Student: What are the two chains? I have the target, an AraC-family transcriptional regulator from Burkholderia ambifaria, possibly just one domain of it: MQRRLVCGPRHREPHSTWATEGATGHGWLSGAIDSRINPAMSAMHADPGRAWTVNDLAELSNLSRSAFADRFQRVVGQAPLSHLTTWRLDRAAELLRYSRAPVADIANRVGQPSEAAFSRAFRGRYEMSPMQWRRANTEQVRVMLGVGGADAR
And the starting binder, a 91-residue minibinder: SRADREERRVQGAFIHAVLSIRHKLRRIRRLRRAGGPGREARARDERIRDEKDLIRAHLRHMKRLARRSRDPEVRREMRAAIRKFERKLRR

A model of the two together, with the target as the first chain:
């Protein structure tokens, strides 16, 4: 195992966790997932409802705010808070499908306490309101997410 | 350049899909451990099926992204990741 390039590759079992990680620990996907931004990415995904700031996330990554934002953009292709918003909306869509909780409660749980702002962002991503999406769960929603319907059956 | 920006967008979208699939796989494992009889098992199995269908949709999108990437080494890694997830779904 190569231990020089990326910090701490000996902890990662390349064949047990990720097939591409067996390529000496310097593969593109392994580097992206185990990059300096991974602590921040993991934190956002585990607790999307927390009021994360770019400073909070940068501190988790041991980077300055500007260095973190720049690296996150290069690795993920989105600004950090834009990524968080996308993640929150996808978690909300799952909660709308699998629970009867009011839309406002779901919005608050995923960190979007203004129902009006949540509904606008949700329509921007899903092209229908949260309540419409809950009731219908239609082919339009699946196409919008890039989740095709053909294999869904 | 424009080509570089496009490549970054493709790679970012792929990473997002990988993270989404990993989240759904963790949810499936949690649902399986919860167990439960009768109606609860039927509801659990339905939820697992729905999660797998969403994973398959992500895999189709990832295959399209792999065709768009201009970096041969990145494409090889993308295809390997796709095959790994496909194997996990066969269970």
């Amino acid at each position: 195992m190569q231990r020089r390039l990326v910090c701490g590759p000996r902890h990662r079992e390349p064949h047990s966790t990720w097939a591409t990680e067996g390529a000496t620990g310097h593969g593109w996907l392994s580097g992206a997932i185990d990059s300096r931004i991974n602590p921040a990415m993991s934190a956002m995904h585990a607790d999307p409802g927390r009021a994360w700031t770019v400073n909070d996330l940068a501190e988790l990554s041991n980077l300055s705010r500007s260095a973190f934002a720049d690296r996150f953009q290069r690795v993920v292709g989105q600004a950090p808070l834009s990524h968080l918003t996308t993640w929150r909306l996808d978690r909300a869509a799952e909660l709308l499908r699998y629970s009867r909780a009011p839309v406002a409660d779901i919005a608050n749980r995923v960190g979007q306490p203004s129902e009006a702002a949540f509904s606008r962002a949700f329509r921007g991503r899903y092209e229908m309101s949260p309540m419409q999406w809950r009731r219908a769960n239609t082919e339009q929603v699946r196409v919008m997410l890039g989740v095709g319907g053909a294999d869904a059956r | 350049s424009r080509a570089d920006r496009e490549e970054r967008r493709v790679q970012g979208a792929f990473i997002h899909a990988v993270l989404s699939i990993r989240h759904k796989l963790r949810r499936i494992r949690r649902l399986r451990r919860a167990g439960g009889p009768g109606r609860e098992a039927r509801a659990r199995d339905e939820r697992i099926r729905d999660e797998k269908d969403l994973i398959r949709a992500h895999l189709r999108h990832m295959k399209r992204l792999a065709r768009r990437s201009r970096d041969p080494e990145v494409r090889r890694e993308m295809r390997a990741a796709i095959r790994k997830f496909e194997r996990k779904l066969r269970r």

Tutor: Those are the chains. Everything I say about structure or binding is a structure prediction model's reasonable guess, not a measurement.

Student: Where does the binder sit?

Tutor: On a mostly helical surface of the target. W28, L29 and A32 form a greasy patch, with M41 and H45 nearby. W87 and Y98 add aromatic surface, and charges alternate between acidic D90 and E94 and basic R91 and R97. The binder's three helices all take part. In helix 1, F14 and I15 pack on target W28; in helix 3, E77 hydrogen-bonds to the backbone of W28 and L29.

Student: Start with H16Y/H23Y, both in helix 1. H16 packs on target H83 and T86, H23 on W87 and R91. I'd welcome your opinion on whether the pair pushes affinity up or down.

Tutor: Up, by a large predicted margin, so both changes are carried forward. Y16 keeps the old contacts and adds W87 and D90, with a hydrogen bond to D90. Y23 stays on W87 and R91. Tyrosine's larger ring and its hydroxyl probably suit this mixed surface, though the two changes can't be separated.

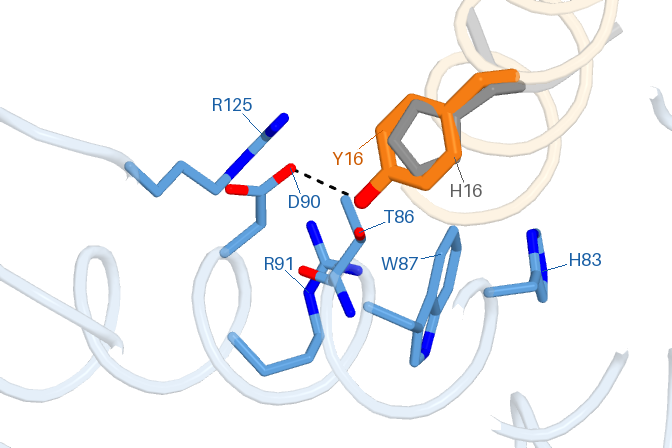
Close-up of H16Y, old side chain gray and new one orange, with target residues H83, T86, W87, D90, R91 and R125 in blue. Here and below, any dashes link polar atoms that lie close in one sampled model; only those that persist from model to model count as bonds in the text.

Student: Next, E46Y/E51R/D53E in helix 2 with V74L in helix 3. E51 sits near target E94, a like charge; V74 packs on W28; E46 and D53 touch nothing steadily. Relative to the parent sequence, is this mutant a tighter or a looser binder?

Tutor: Tighter, the model predicts, and all four changes are kept. Y46 now packs on target V141 and L145, R51 packs on Y98, and L74 stays on W28. E53 still has no steady contact. Removing the acid beside E94 may help, but no single change can take the credit.

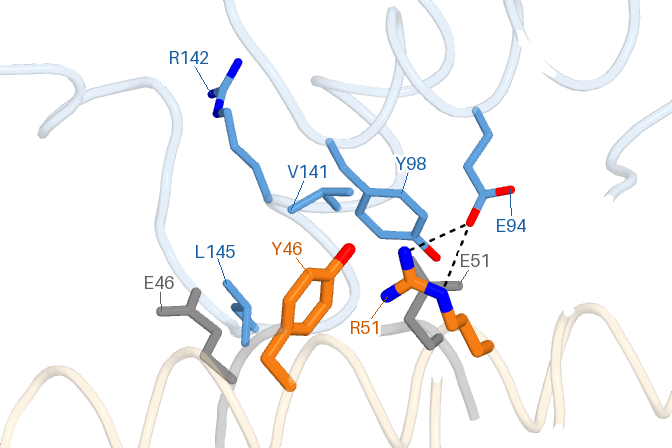
Close-up of E51R and E46Y, with target residues E94, Y98, V141, R142 and L145.

Student: Now K24H/R27E in helix 1 and R47E in helix 2. K24 lies near R91, another like charge, R27 has no steady contact, and R47 packs on Y98 and hydrogen-bonds to its backbone. Is the interaction likely to be reinforced?

Tutor: Yes, likely reinforced, so the parent sequence takes on all three. H24 comes only loosely near R91 and E94, E27 stays free, and E47 still packs on Y98. Y46 swings from V141 to Y98. Easing the repulsion at R91 is a plausible contributor, not a proven one.

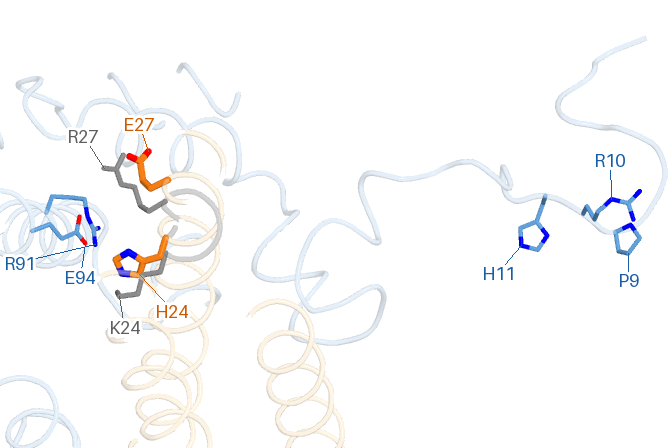
Close-up of K24H and R27E, with target residues P9, R10, H11, R91 and E94.

Student: Then A17Q/L19Y in helix 1 with Y46Q in helix 2. A17 is free, L19 packs on M41 and H45, and Y46 on Y98. Where does this mutant stand relative to the parent sequence?

Tutor: Far behind it, by prediction, so the parent stays. Y19 actually gains I33 and W87, but Q46 loses Y98, and R51 gives up its salt bridge with E94. Losing an aromatic partner for Y98 may matter more than the extra contacts at 19.

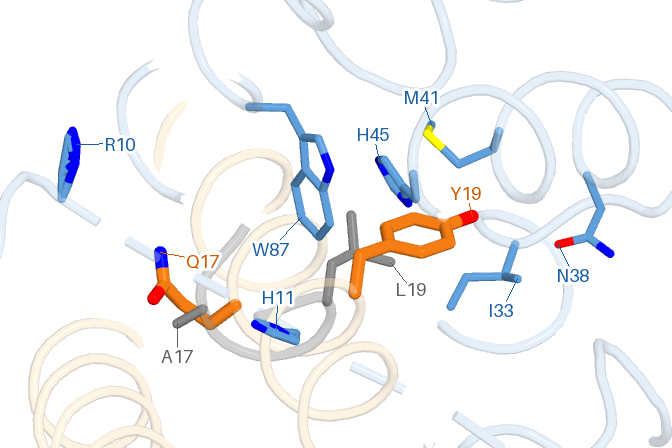
Close-up of L19Y and A17Q, with target residues R10, H11, I33, N38, M41, H45 and W87.

Student: What about S20F/D50Y/R51S/E77V? S20 grazes W87. D50 has a salt bridge with R97 and also contacts Y98; R51 pairs with E94 and packs on Y98; E77 holds the backbone of W28 and L29. Is this mutant predicted to bind more strongly?

Tutor: No, it appears to bind much more weakly, and nothing is kept. The model settles on no reliable placement, so there are no new contacts to read. The group removes charges facing both R97 and E94, a likely cost, but the blame can't be divided.

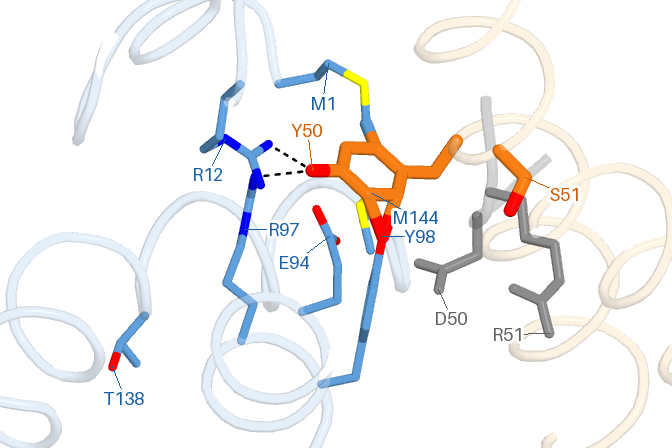
Close-up of D50Y and R51S, with target residues M1, R12, E94, R97, Y98, T138 and M144.

Student: Consider I15L/A34L/D50N/R51H. I15 packs on W28 and A32, A34 is free, and D50 and R51 are as before. Does this push affinity up or down?

Tutor: Down, and steeply, in the model's view; the parent is unchanged. L15 shifts to A19, W28 and L29. N50 keeps Y98 but not the salt bridge with R97, and H51 has no steady contact. L34 remains free. The lost charge pairs are a reasonable suspect.

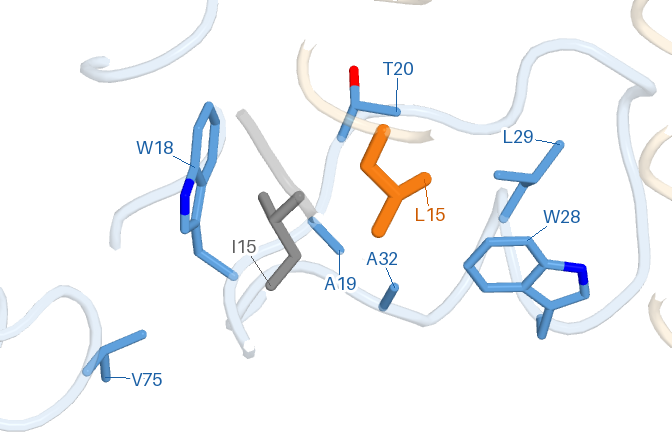
Close-up of I15L, with target residues W18, A19, T20, W28, L29, A32 and V75.

Student: Y16I/L19T/H24K, all in helix 1, plus R64N in helix 2. Y16 packs on H83, T86 and W87 and hydrogen-bonds to D90 and the backbone of T86. L19 covers M41 and H45; H24 and R64 have only slight contacts. Tighter or looser?

Tutor: Much looser, as predicted, so none of it is adopted. The binder has no trustworthy pose here. Isoleucine can't make tyrosine's side-chain hydrogen bonds, and threonine offers less greasy surface than leucine; either could contribute.

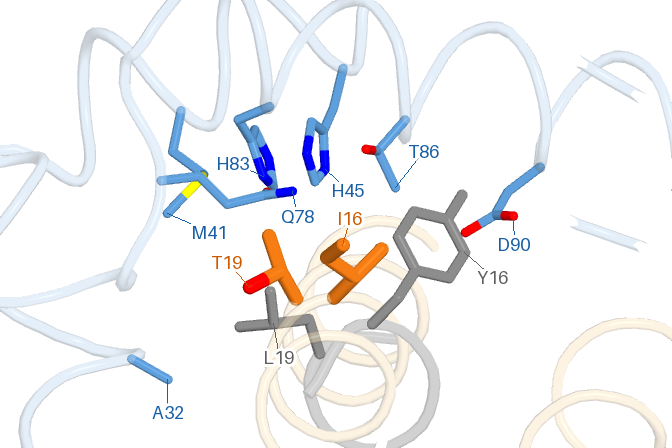
Close-up of Y16I and L19T, with target residues A32, M41, H45, Q78, H83, T86 and D90.

Student: S20K/Y46Q is smaller: S20 only grazes W87, and Y46 packs on Y98. Is the interaction likely to be reinforced?

Tutor: No, likely undermined, though less drastically, and the parent stands. K20 packs on W87 and forms a salt bridge with E94, yet Q46 loses Y98, as does E47. Y16 also drops its bond to the T86 backbone. The new charge pair apparently doesn't repay those losses.

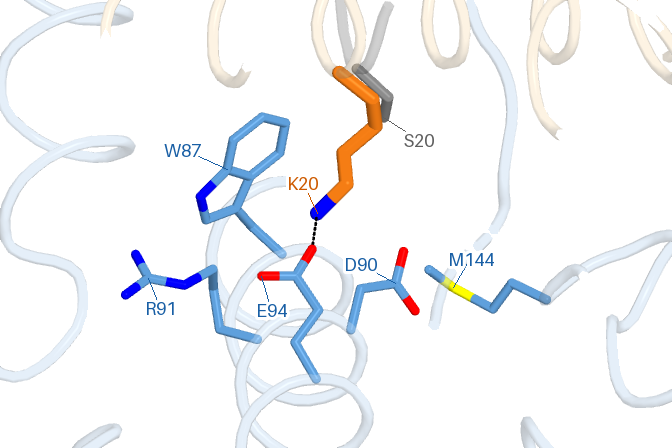
Close-up of S20K, with target residues W87, D90, R91, E94 and M144.

Student: Y23K/L54M/L74P/E77D next. Y23 packs on W87 and R91, L54 lies lightly by E94 and Y98, L74 packs on W28, and E77 grips the W28 and L29 backbone. Where does it stand?

Tutor: Far behind the parent sequence, which is retained; that is the prediction. No dependable pose emerges. Proline tends to break helices, so L74P may disturb helix 3, but the other three changes could also hurt.

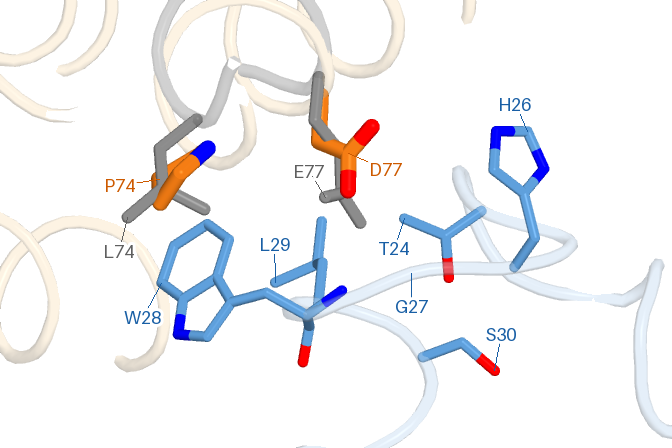
Close-up of E77D and L74P, the variant laid onto the earlier design's pose, with target residues T24, H26, G27, W28, L29 and S30.

Student: And Y46Q/R51L? Y46 packs on Y98; R51 does too, and pairs with E94. Is it predicted to bind more strongly?

Tutor: No, it appears far weaker, so neither change is taken up. The binder is modelled in a different pose, with Q46 free and L51 only brushing L95. Leucine can't answer E94's charge, which may be part of the reason.

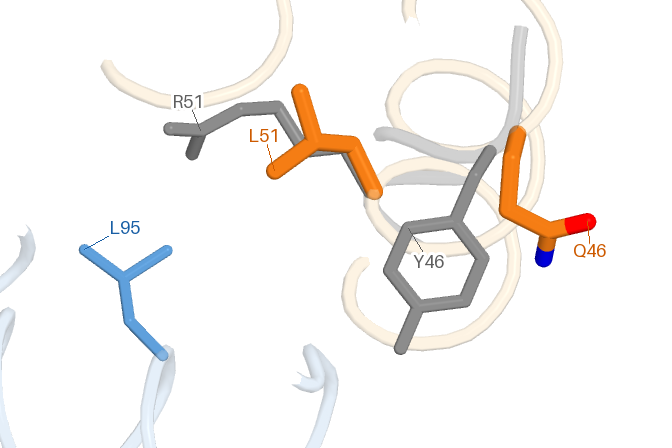
Close-up of Y46Q and R51L, the old binder laid onto the new pose, with target residue L95.

Student: L19F/K84E: L19 packs on M41 and H45, while K84, in helix 3, has no steady contact. Up or down?

Tutor: Neither direction, it seems; predicted affinity is about the same, and the parent is kept. F19 holds M41 and H45 and adds W87, and E84 stays free. Phenylalanine is also large and nonpolar, which probably explains the tolerance.

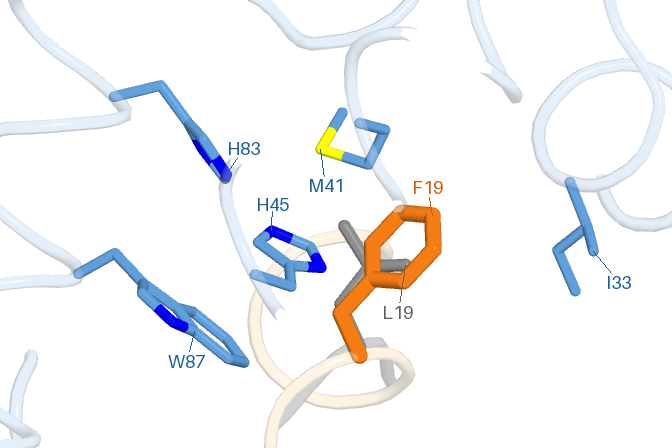
Close-up of L19F, with target residues I33, M41, H45, H83 and W87.

Student: Y16H/D50S/L74V/K84E puts histidine back at 16. Y16 and D50 have the contacts we've covered, L74 packs on W28, and K84 is free. Tighter or looser than the parent?

Tutor: Far looser, by prediction, and the parent remains. H16 keeps its packing and the D90 bond but loses the T86 backbone. S50 keeps only Y98, V74 stays on W28, and E84 reaches T20. E53 picks up a salt bridge with R97, but that evidently doesn't make up for the rest.

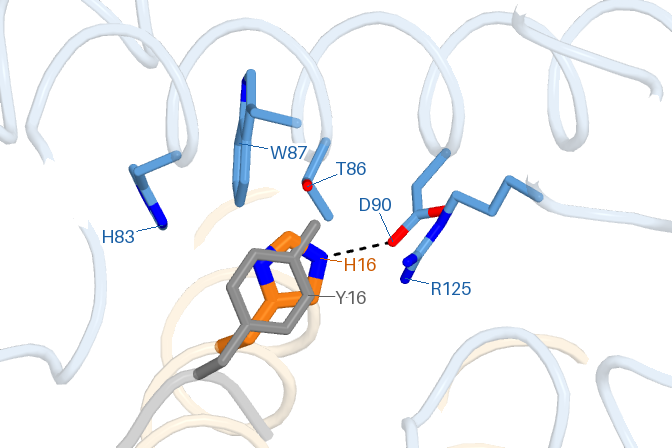
Close-up of Y16H, with target residues H83, T86, W87, D90 and R125.

Student: L19P/A81R: L19 packs on M41 and H45, and A81, in helix 3, lies lightly against L29. Is the interaction likely to be reinforced?

Tutor: No, likely undermined, and badly, so the parent carries on. The model can't place this binder with confidence. A proline inside helix 1 is a likely culprit, though A81R isn't cleared.

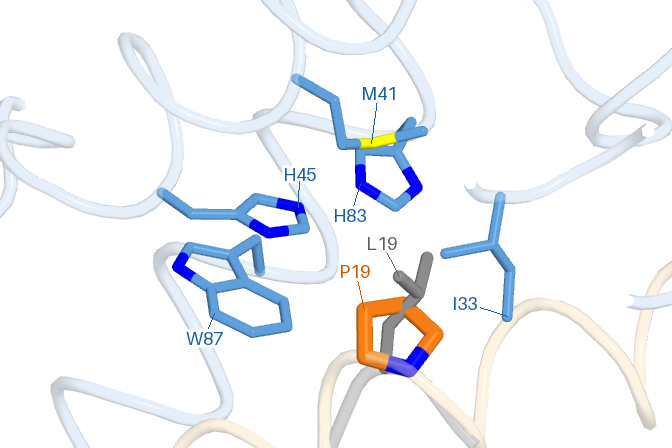
Close-up of L19P, the variant laid onto the earlier design's pose, with target residues I33, M41, H45, H83 and W87.

Student: S20K again, now with A57E and R91Q on the binder. S20 and A57 make only slight contacts, with W87 and L145, and the binder's R91 makes none. Where does it stand?

Tutor: Behind the parent sequence, the model suggests, and the parent holds. K20 packs on W87 and D90 and pairs with E94, and Y23 also bonds to E94. E57 and Q91 are free. Y16 again loses the T86 backbone, but the contacts don't fully explain the drop.

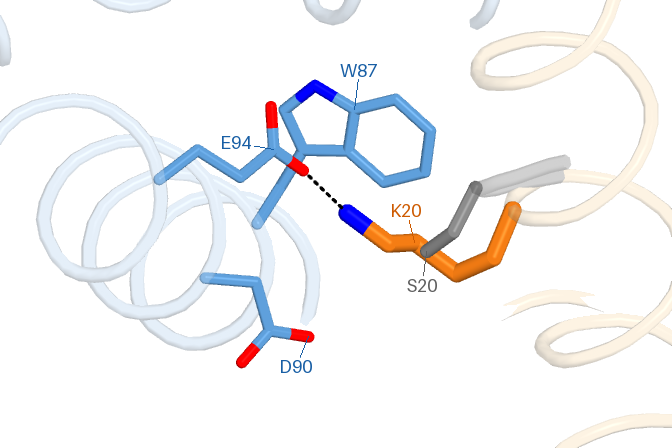
Close-up of S20K, with target residues W87, D90 and E94.

Student: Y16L/R51K/E77L alters three residues with strong contacts: Y16 at D90 and T86, R51 at E94, and E77 at the W28 and L29 backbone. Is it predicted to bind more strongly?

Tutor: No, it appears to bind much more weakly, and the parent is unchanged. There is no pose firm enough to interpret. Lysine keeps the positive charge at 51, so the loss of polar groups at 16 and 77 is the likelier problem, though that is unproven.

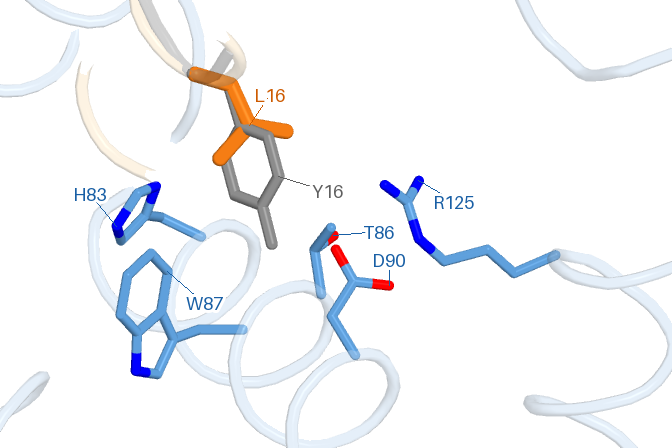
Close-up of Y16L, the variant laid onto the earlier design's pose, with target residues H83, T86, W87, D90 and R125.

Student: So which design is best overall?

Tutor: The parent sequence as it stood after K24H/R27E/R47E, predicted to bind far more strongly than the start: SRADREERRVQGAFIYAVLSIRYHLREIRRLRRAGGPGREARARDYEIRDRKELIRAHLRHMKRLARRSRDPELRREMRAAIRKFERKLRR

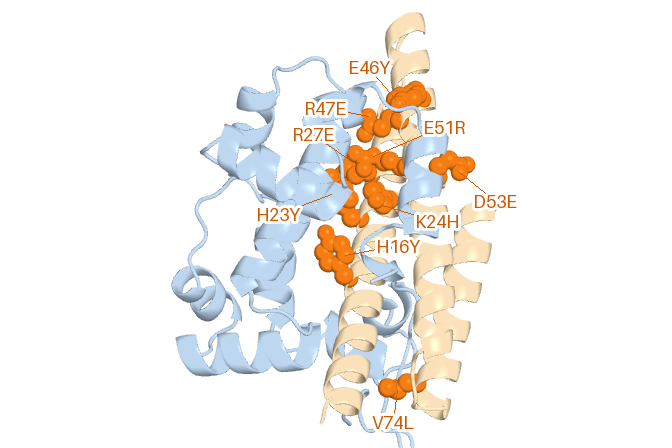
The whole final complex, target pale blue and binder pale orange, with side chains that differ from the start as orange spheres.

Student: What does this target want from a binder?

Tutor: The predictions favor nonpolar side chains against W28, supplied by F14, I15, L74 and M78, with E77 holding the backbone of W28 and L29. Every group that replaced E77 fell far behind. They favor tyrosine at 16, near D90 and T86, and a large nonpolar residue at 19: leucine or phenylalanine. On helix 2, they favor Y46 against Y98, D50 facing R97 and R51 facing E94; every group altering any of these lost ground. What to avoid is proline within the helices, an acid facing E94, and lysine at 20, which trailed in both groups despite its salt bridge. Most changes came in groups, so treat each position's role as a strong hint, not a settled fact.